A phenylalanine was the lone aromatic residue in the site on the target, the putative transcriptional regulatory protein PYRAB13000 from Pyrococcus abyssi. The site also included a helix bearing aliphatic and acidic side chains, and a loop carrying an aspartate and an arginine.

Target sequence: MKTFLTEQQIKVLVLRAKGLKQSEIARILKTTRANVSILEKRALEKIEKARNTLLLWEQINSKVSVSVKAGEDIFTIPDRLFKEADKAGVKVPYSTAEIIAFLVEHAPIEDRLAKRDFVIFLDSKNRLRISECLINFVEEGIGND

Starting minibinder, 84 residues: SKKLTPAEREALNKEIRAYSKIQKALYERKLKETTDPAKRKVYKGIIRYYALILKHVDEPDFGQKIYEIDKGFLRRLEAELKED

In silico complex, binder last:
Amino acid sequence: MKTFLTEQQIKVLVLRAKGLKQSEIARILKTTRANVSILEKRALEKIEKARNTLLLWEQINSKVSVSVKAGEDIFTIPDRLFKEADKAGVKVPYSTAEIIAFLVEHAPIEDRLAKRDFVIFLDSKNRLRISECLINFVEEGIGND
Amino acid sequence: SKKLTPAEREALNKEIRAYSKIQKALYERKLKETTDPAKRKVYKGIIRYYALILKHVDEPDFGQKIYEIDKGFLRRLEAELKED
């Protein structure tokens, strides 16, 4: 199976997971610690991008999502989420309390208010997710052409 | 809208009781570990929510009470947030 990681990047990540320091990995791979640091940084960047790509795919395919703008009161979100789920014929497997707990722990919030724009949605396994990747630019582009 | 048999009701209540104990303990731990005043108030509200469930889970009218407990959560939490 192919991934975005190069063979050298995979070697570095495997050895880091085994607890080896970058200097030890450099000796094993017959290279410099500086090169190991670059390989690790690039590998982790690819992993982060891949993780974000999968989250975005779940967001695009979600039947139940609520867009939240900076300054909005998060106490309005559970009812909005339940209303979207009703429209989609989806049962939300969370209570209001669980939705608030999730928002407080994972969303960009200060007190009761959203600090930044975000989307809360149910993924393909009906789990709550937060995305700060806003995809409304696609709708704006279509509607303005 | 299906009526549960007594055995089905007891099994469901056992699951609700177990889940609520775990969640209450989780948020009690989170409360001890955070200094953010806003998070502390939210966690206290969630702890009370699960305590209400546990208080009432074995009562004959629990099905109605859990609905009311859930619907009233934001009202009770808002009152908690206004107290300084």

The binder's second helix lay along target A97, A101 and V104, its third covered target F75, T96 and I100, and its first reached target E98 and E105. Every structure, gain, loss and tie described here was computed, not measured.

Testing began with K39F, in the binder's second helix, where the lysine rested against target V104. Relative to the starting design, which served as the reference, predicted affinity was lowered. The phenylalanine touched target V104 and E105, but removing a positive charge near an acidic surface may have cost more than the ring supplied.

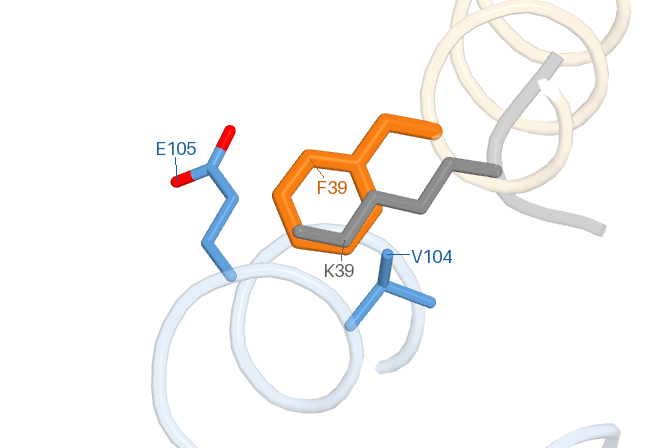
K39F near target V104 and E105, with the old side chain gray, the new one orange and target residues blue. Dashes in these pictures mark polar contacts in a single prediction; the description keeps to bonds found in a majority of the models.

The substitution I46M replaced a second-helix isoleucine that touched target A101. With it, predicted binding improved slightly, and this candidate became the reference. The methionine spanned target A97, E98 and A101, suggesting that a longer, flexible chain followed the helix surface more closely.

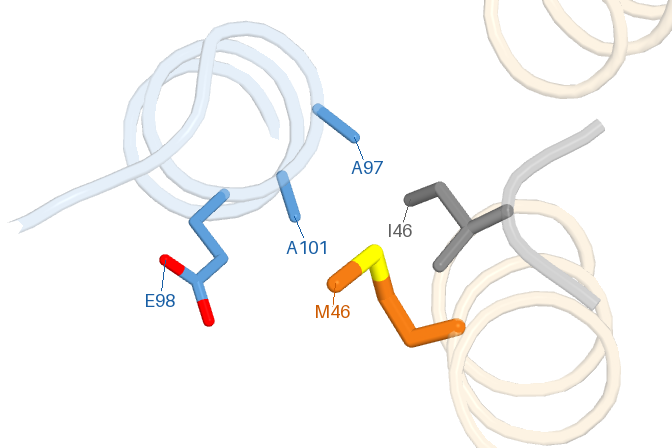
I46M beside target A97, E98 and A101.

L74Q and E78V came together in the third helix, where binder L74 touched target T96 and I100, and binder E78 met target F75 and formed a salt bridge with R112. According to the model, the pair likely had no effect on binding, and neither was kept. Both new side chains touched target F75, and the valine also met R112. The salt bridge seemed dispensable, although the substitutions could have offset each other.

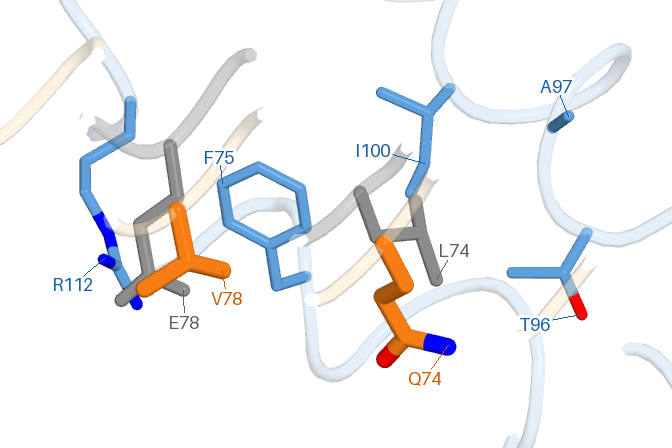
L74Q and E78V with target F75, T96, A97, I100 and R112.

Y49N and D70S altered two hydrogen-bonding residues. Binder Y49, in the second helix, bonded to target S95 and leaned on A97, while binder D70, in the third, bonded to the backbone of target A97. This candidate was predicted to perform far worse than the reference. It could not be placed reliably on the target, perhaps because the shorter side chains could no longer make those bonds.

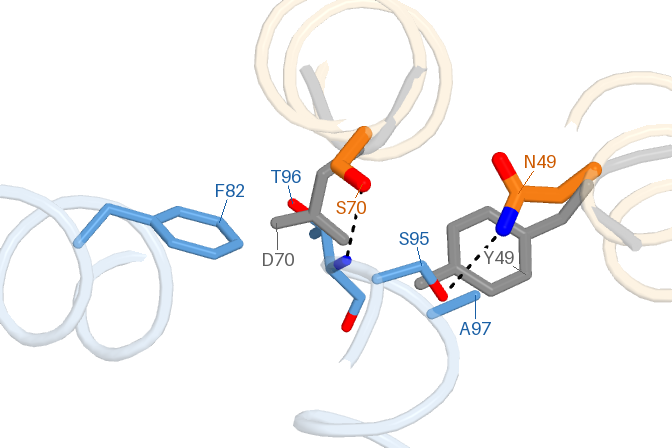
Y49N and D70S near target S95, T96 and A97, with the old binder laid onto the new pose.

Y49V and D70Q replaced the same two partners of target S95 and A97. Computed affinity fell below that of the reference. The binder sat differently, with the valine against target I100 and A101 and the glutamine lacking a lasting partner. The original pair probably helped set the binder's position, though their shares could not be separated here.

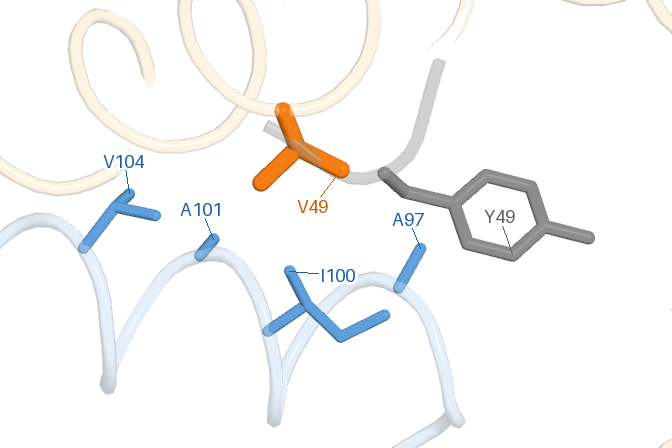
Y49V near target A97, I100, A101 and V104, with the old binder laid onto the new pose.

K82D reversed a charge near the end of the third helix, where the lysine had made no consistent contact with the target. With this substitution, modelled binding improved, and the candidate became the reference. The aspartate formed a salt bridge with target R112, plausibly turning a mild repulsion into an attraction.

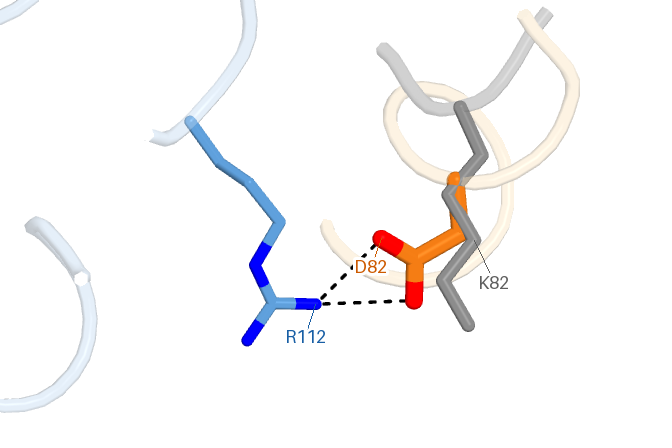
K82D beside target R112.

M46L replaced the methionine lying across target A97, E98 and A101, and F62Y changed a third-helix residue with no regular target partner. The model indicated that the pair likely diminished binding greatly. No dependable arrangement of the complex emerged. A branched leucine may have fitted poorly where methionine had lain, but the tyrosine could equally have disturbed the binder's own fold.

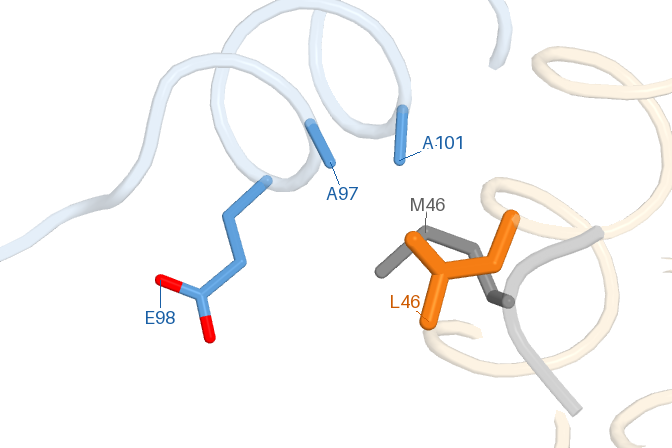
M46L with target A97, E98 and A101.

D70S was then tried alone, replacing the aspartate bonded to the backbone of target A97. Against the target, this candidate was predicted to do worse than the reference. The serine held no stable contact, and binder L74 lost target I100. A carboxylate is well suited to accepting backbone hydrogen bonds at the start of a helix, and serine was probably too short to stand in.

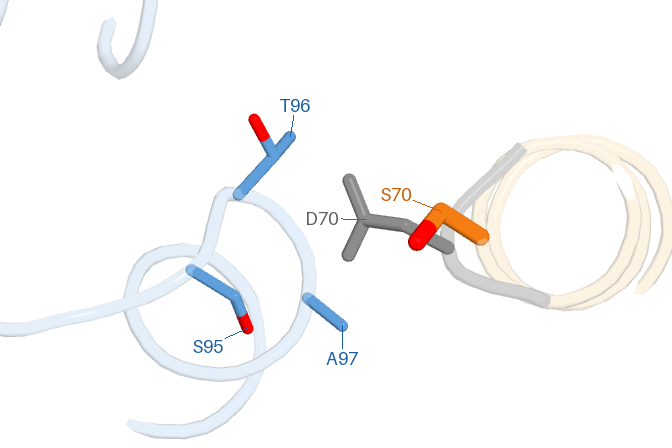
D70S near target S95, T96 and A97.

A38L and I53V both lay in the second helix, where binder A38 only grazed target V104 and binder I53 had no persistent target contact. Relative to the reference, predicted affinity was raised, and both were carried forward. The leucine reached target V104, D111 and R112, while the valine stayed out of contact and binder D82 lost its salt bridge. Fuller packing by the leucine was a plausible cause, though neither substitution was tested alone.

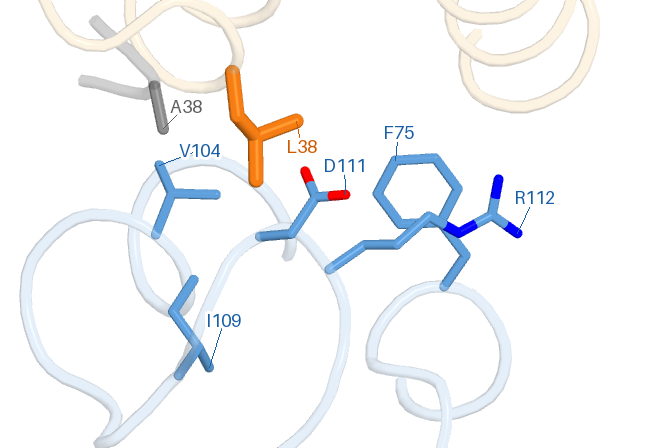
A38L among target F75, V104, I109, D111 and R112.

L38N and Y43N replaced that leucine, set against target V104, D111 and R112, and a second-helix tyrosine hydrogen-bonded to target E105. With the two asparagines, predicted binding weakened. Binder N38 traded its packing for a hydrogen bond to target D111, and binder N43 found no steady partner. Either loss could have contributed.

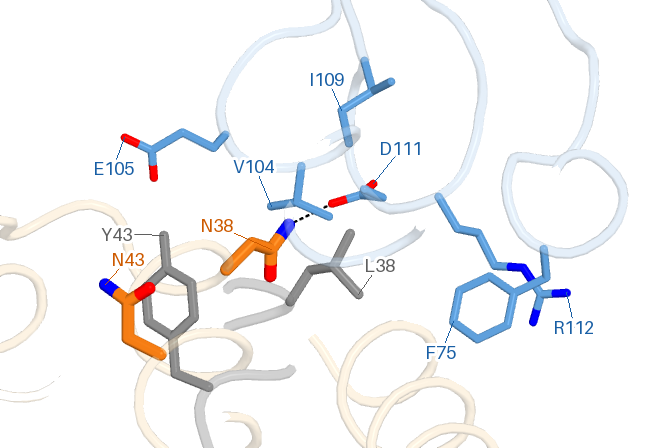
L38N and Y43N near target V104, E105, D111 and R112.

E78K reversed the charge of a binder glutamate that touched target F75 and paired with R112, but also lay near the like-charged target D73. By the model's estimate, it likely left binding unchanged, and it was not kept. The lysine retained only the F75 contact. As with the earlier valine, the salt bridge looked expendable, perhaps because repulsion from target D73 disappeared along with it.

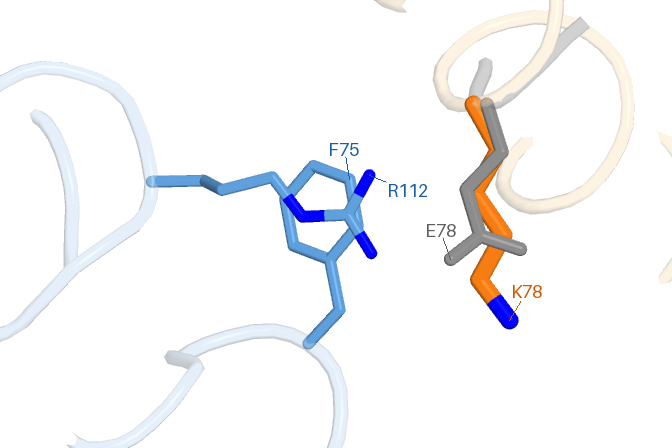
E78K beside target F75 and R112.

L74F enlarged the third-helix leucine nestled among target F75, T96 and I100. In the calculations, this candidate performed worse than the reference. The ring met the same target residues, but binder K39, V42 and Y43 lost contacts with target V104, I100 and E105, respectively. Its bulk may have nudged the second helix away.

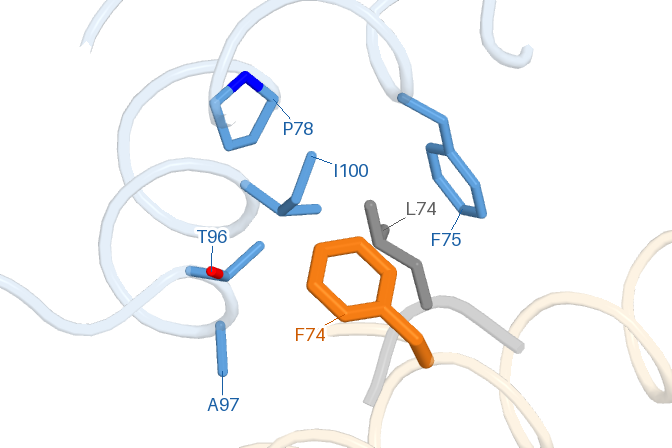
L74F among target F75, P78, T96, A97 and I100.

L74P put proline in place of the same leucine, against target F75, T96 and I100. Expected affinity was neither raised nor lowered, so the reference stood. The proline kept those partners, although binder Y49 lost its hydrogen bond to target S95. Proline usually strains a helix, and the contacts did not fully explain why it was tolerated.

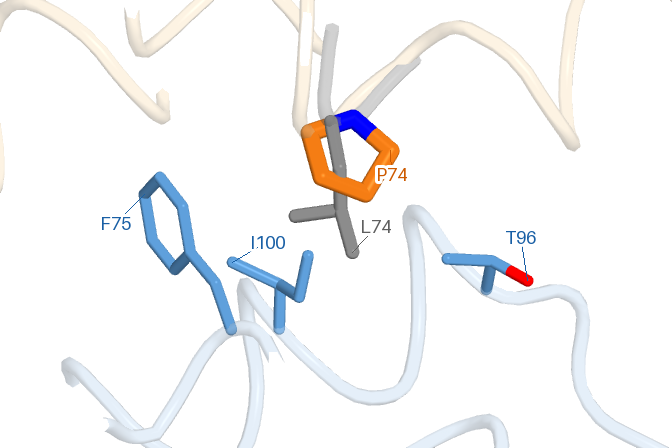
L74P with target F75, T96 and I100.

L74V shortened the leucine facing target F75, T96 and I100. With valine, computed binding improved slightly, making this candidate the reference. The valine touched target F75 and T96 but not I100, and binder D82 regained its salt bridge with target R112. A compact side chain may have let the third helix settle a little better, although proline had shown that small size alone was no guarantee.

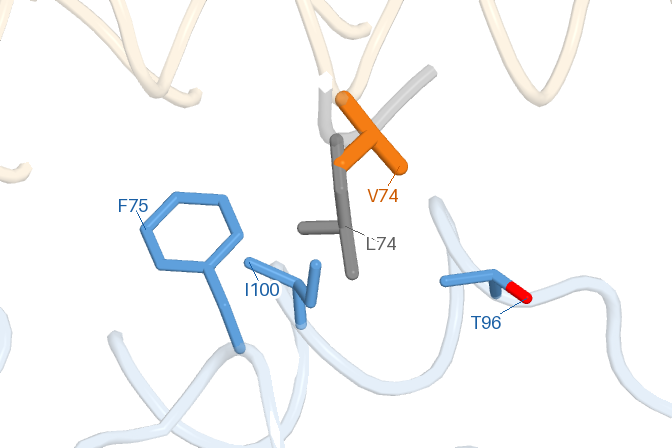
L74V with target F75, T96 and I100.

L38T changed the second-helix leucine, which now lay against target V104 and D111. The model suggested that it likely made no difference to binding, and the leucine stayed. The threonine lost V104 but touched and hydrogen-bonded to D111, possibly an even exchange. This tolerance of a polar residue hinted that Y43N had contributed to the decline seen when it accompanied L38N.

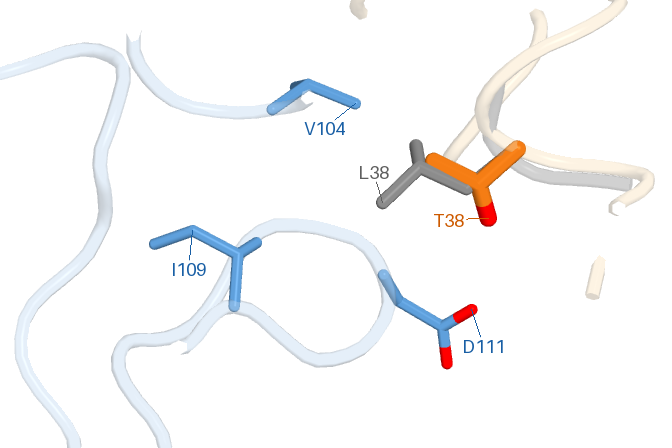
L38T near target V104, I109 and D111.

The best candidate overall carried A38L, I46M, I53V, L74V and K82D. It was predicted to bind far better than the starting design, with a confidently modelled interface.

Final sequence: SKKLTPAEREALNKEIRAYSKIQKALYERKLKETTDPLKRKVYKGMIRYYALVLKHVDEPDFGQKIYEIDKGFVRRLEAELDED

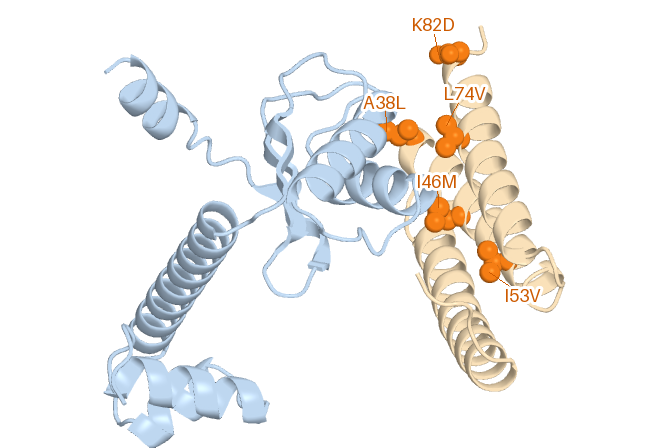
The whole final complex, with the target pale blue, the binder pale orange and side chains that differ from the start as orange spheres.

Taken together, the predictions favored a binder anchored by hydrogen bonds at the start of the target helix: an aspartate at binder position 70 for the backbone of target T96 and A97, and tyrosines at binder 49 and 50 for target S95 and E98. Around these they favored nonpolar cover, with a flexible methionine at binder 46 over target A97, E98 and A101, binder V42 against target A101 and V104, and binder F73 against target A97 and I100. Target F75 was met by binder L77, L81 and a compact residue at 74, where valine held a slight edge.

Toward the target loop, the predictions favored aspartate at binder 82 for target R112, and accepted leucine or threonine at binder 38 beside target D111. Binder position 78 did not appear to need its charge. They disfavored phenylalanine at binder 39 or 74, serine at 70, and replacing Y49 and D70 together. The pairs M46L with F62Y and L38N with Y43N were also best avoided, although the responsible substitution in each remained unresolved.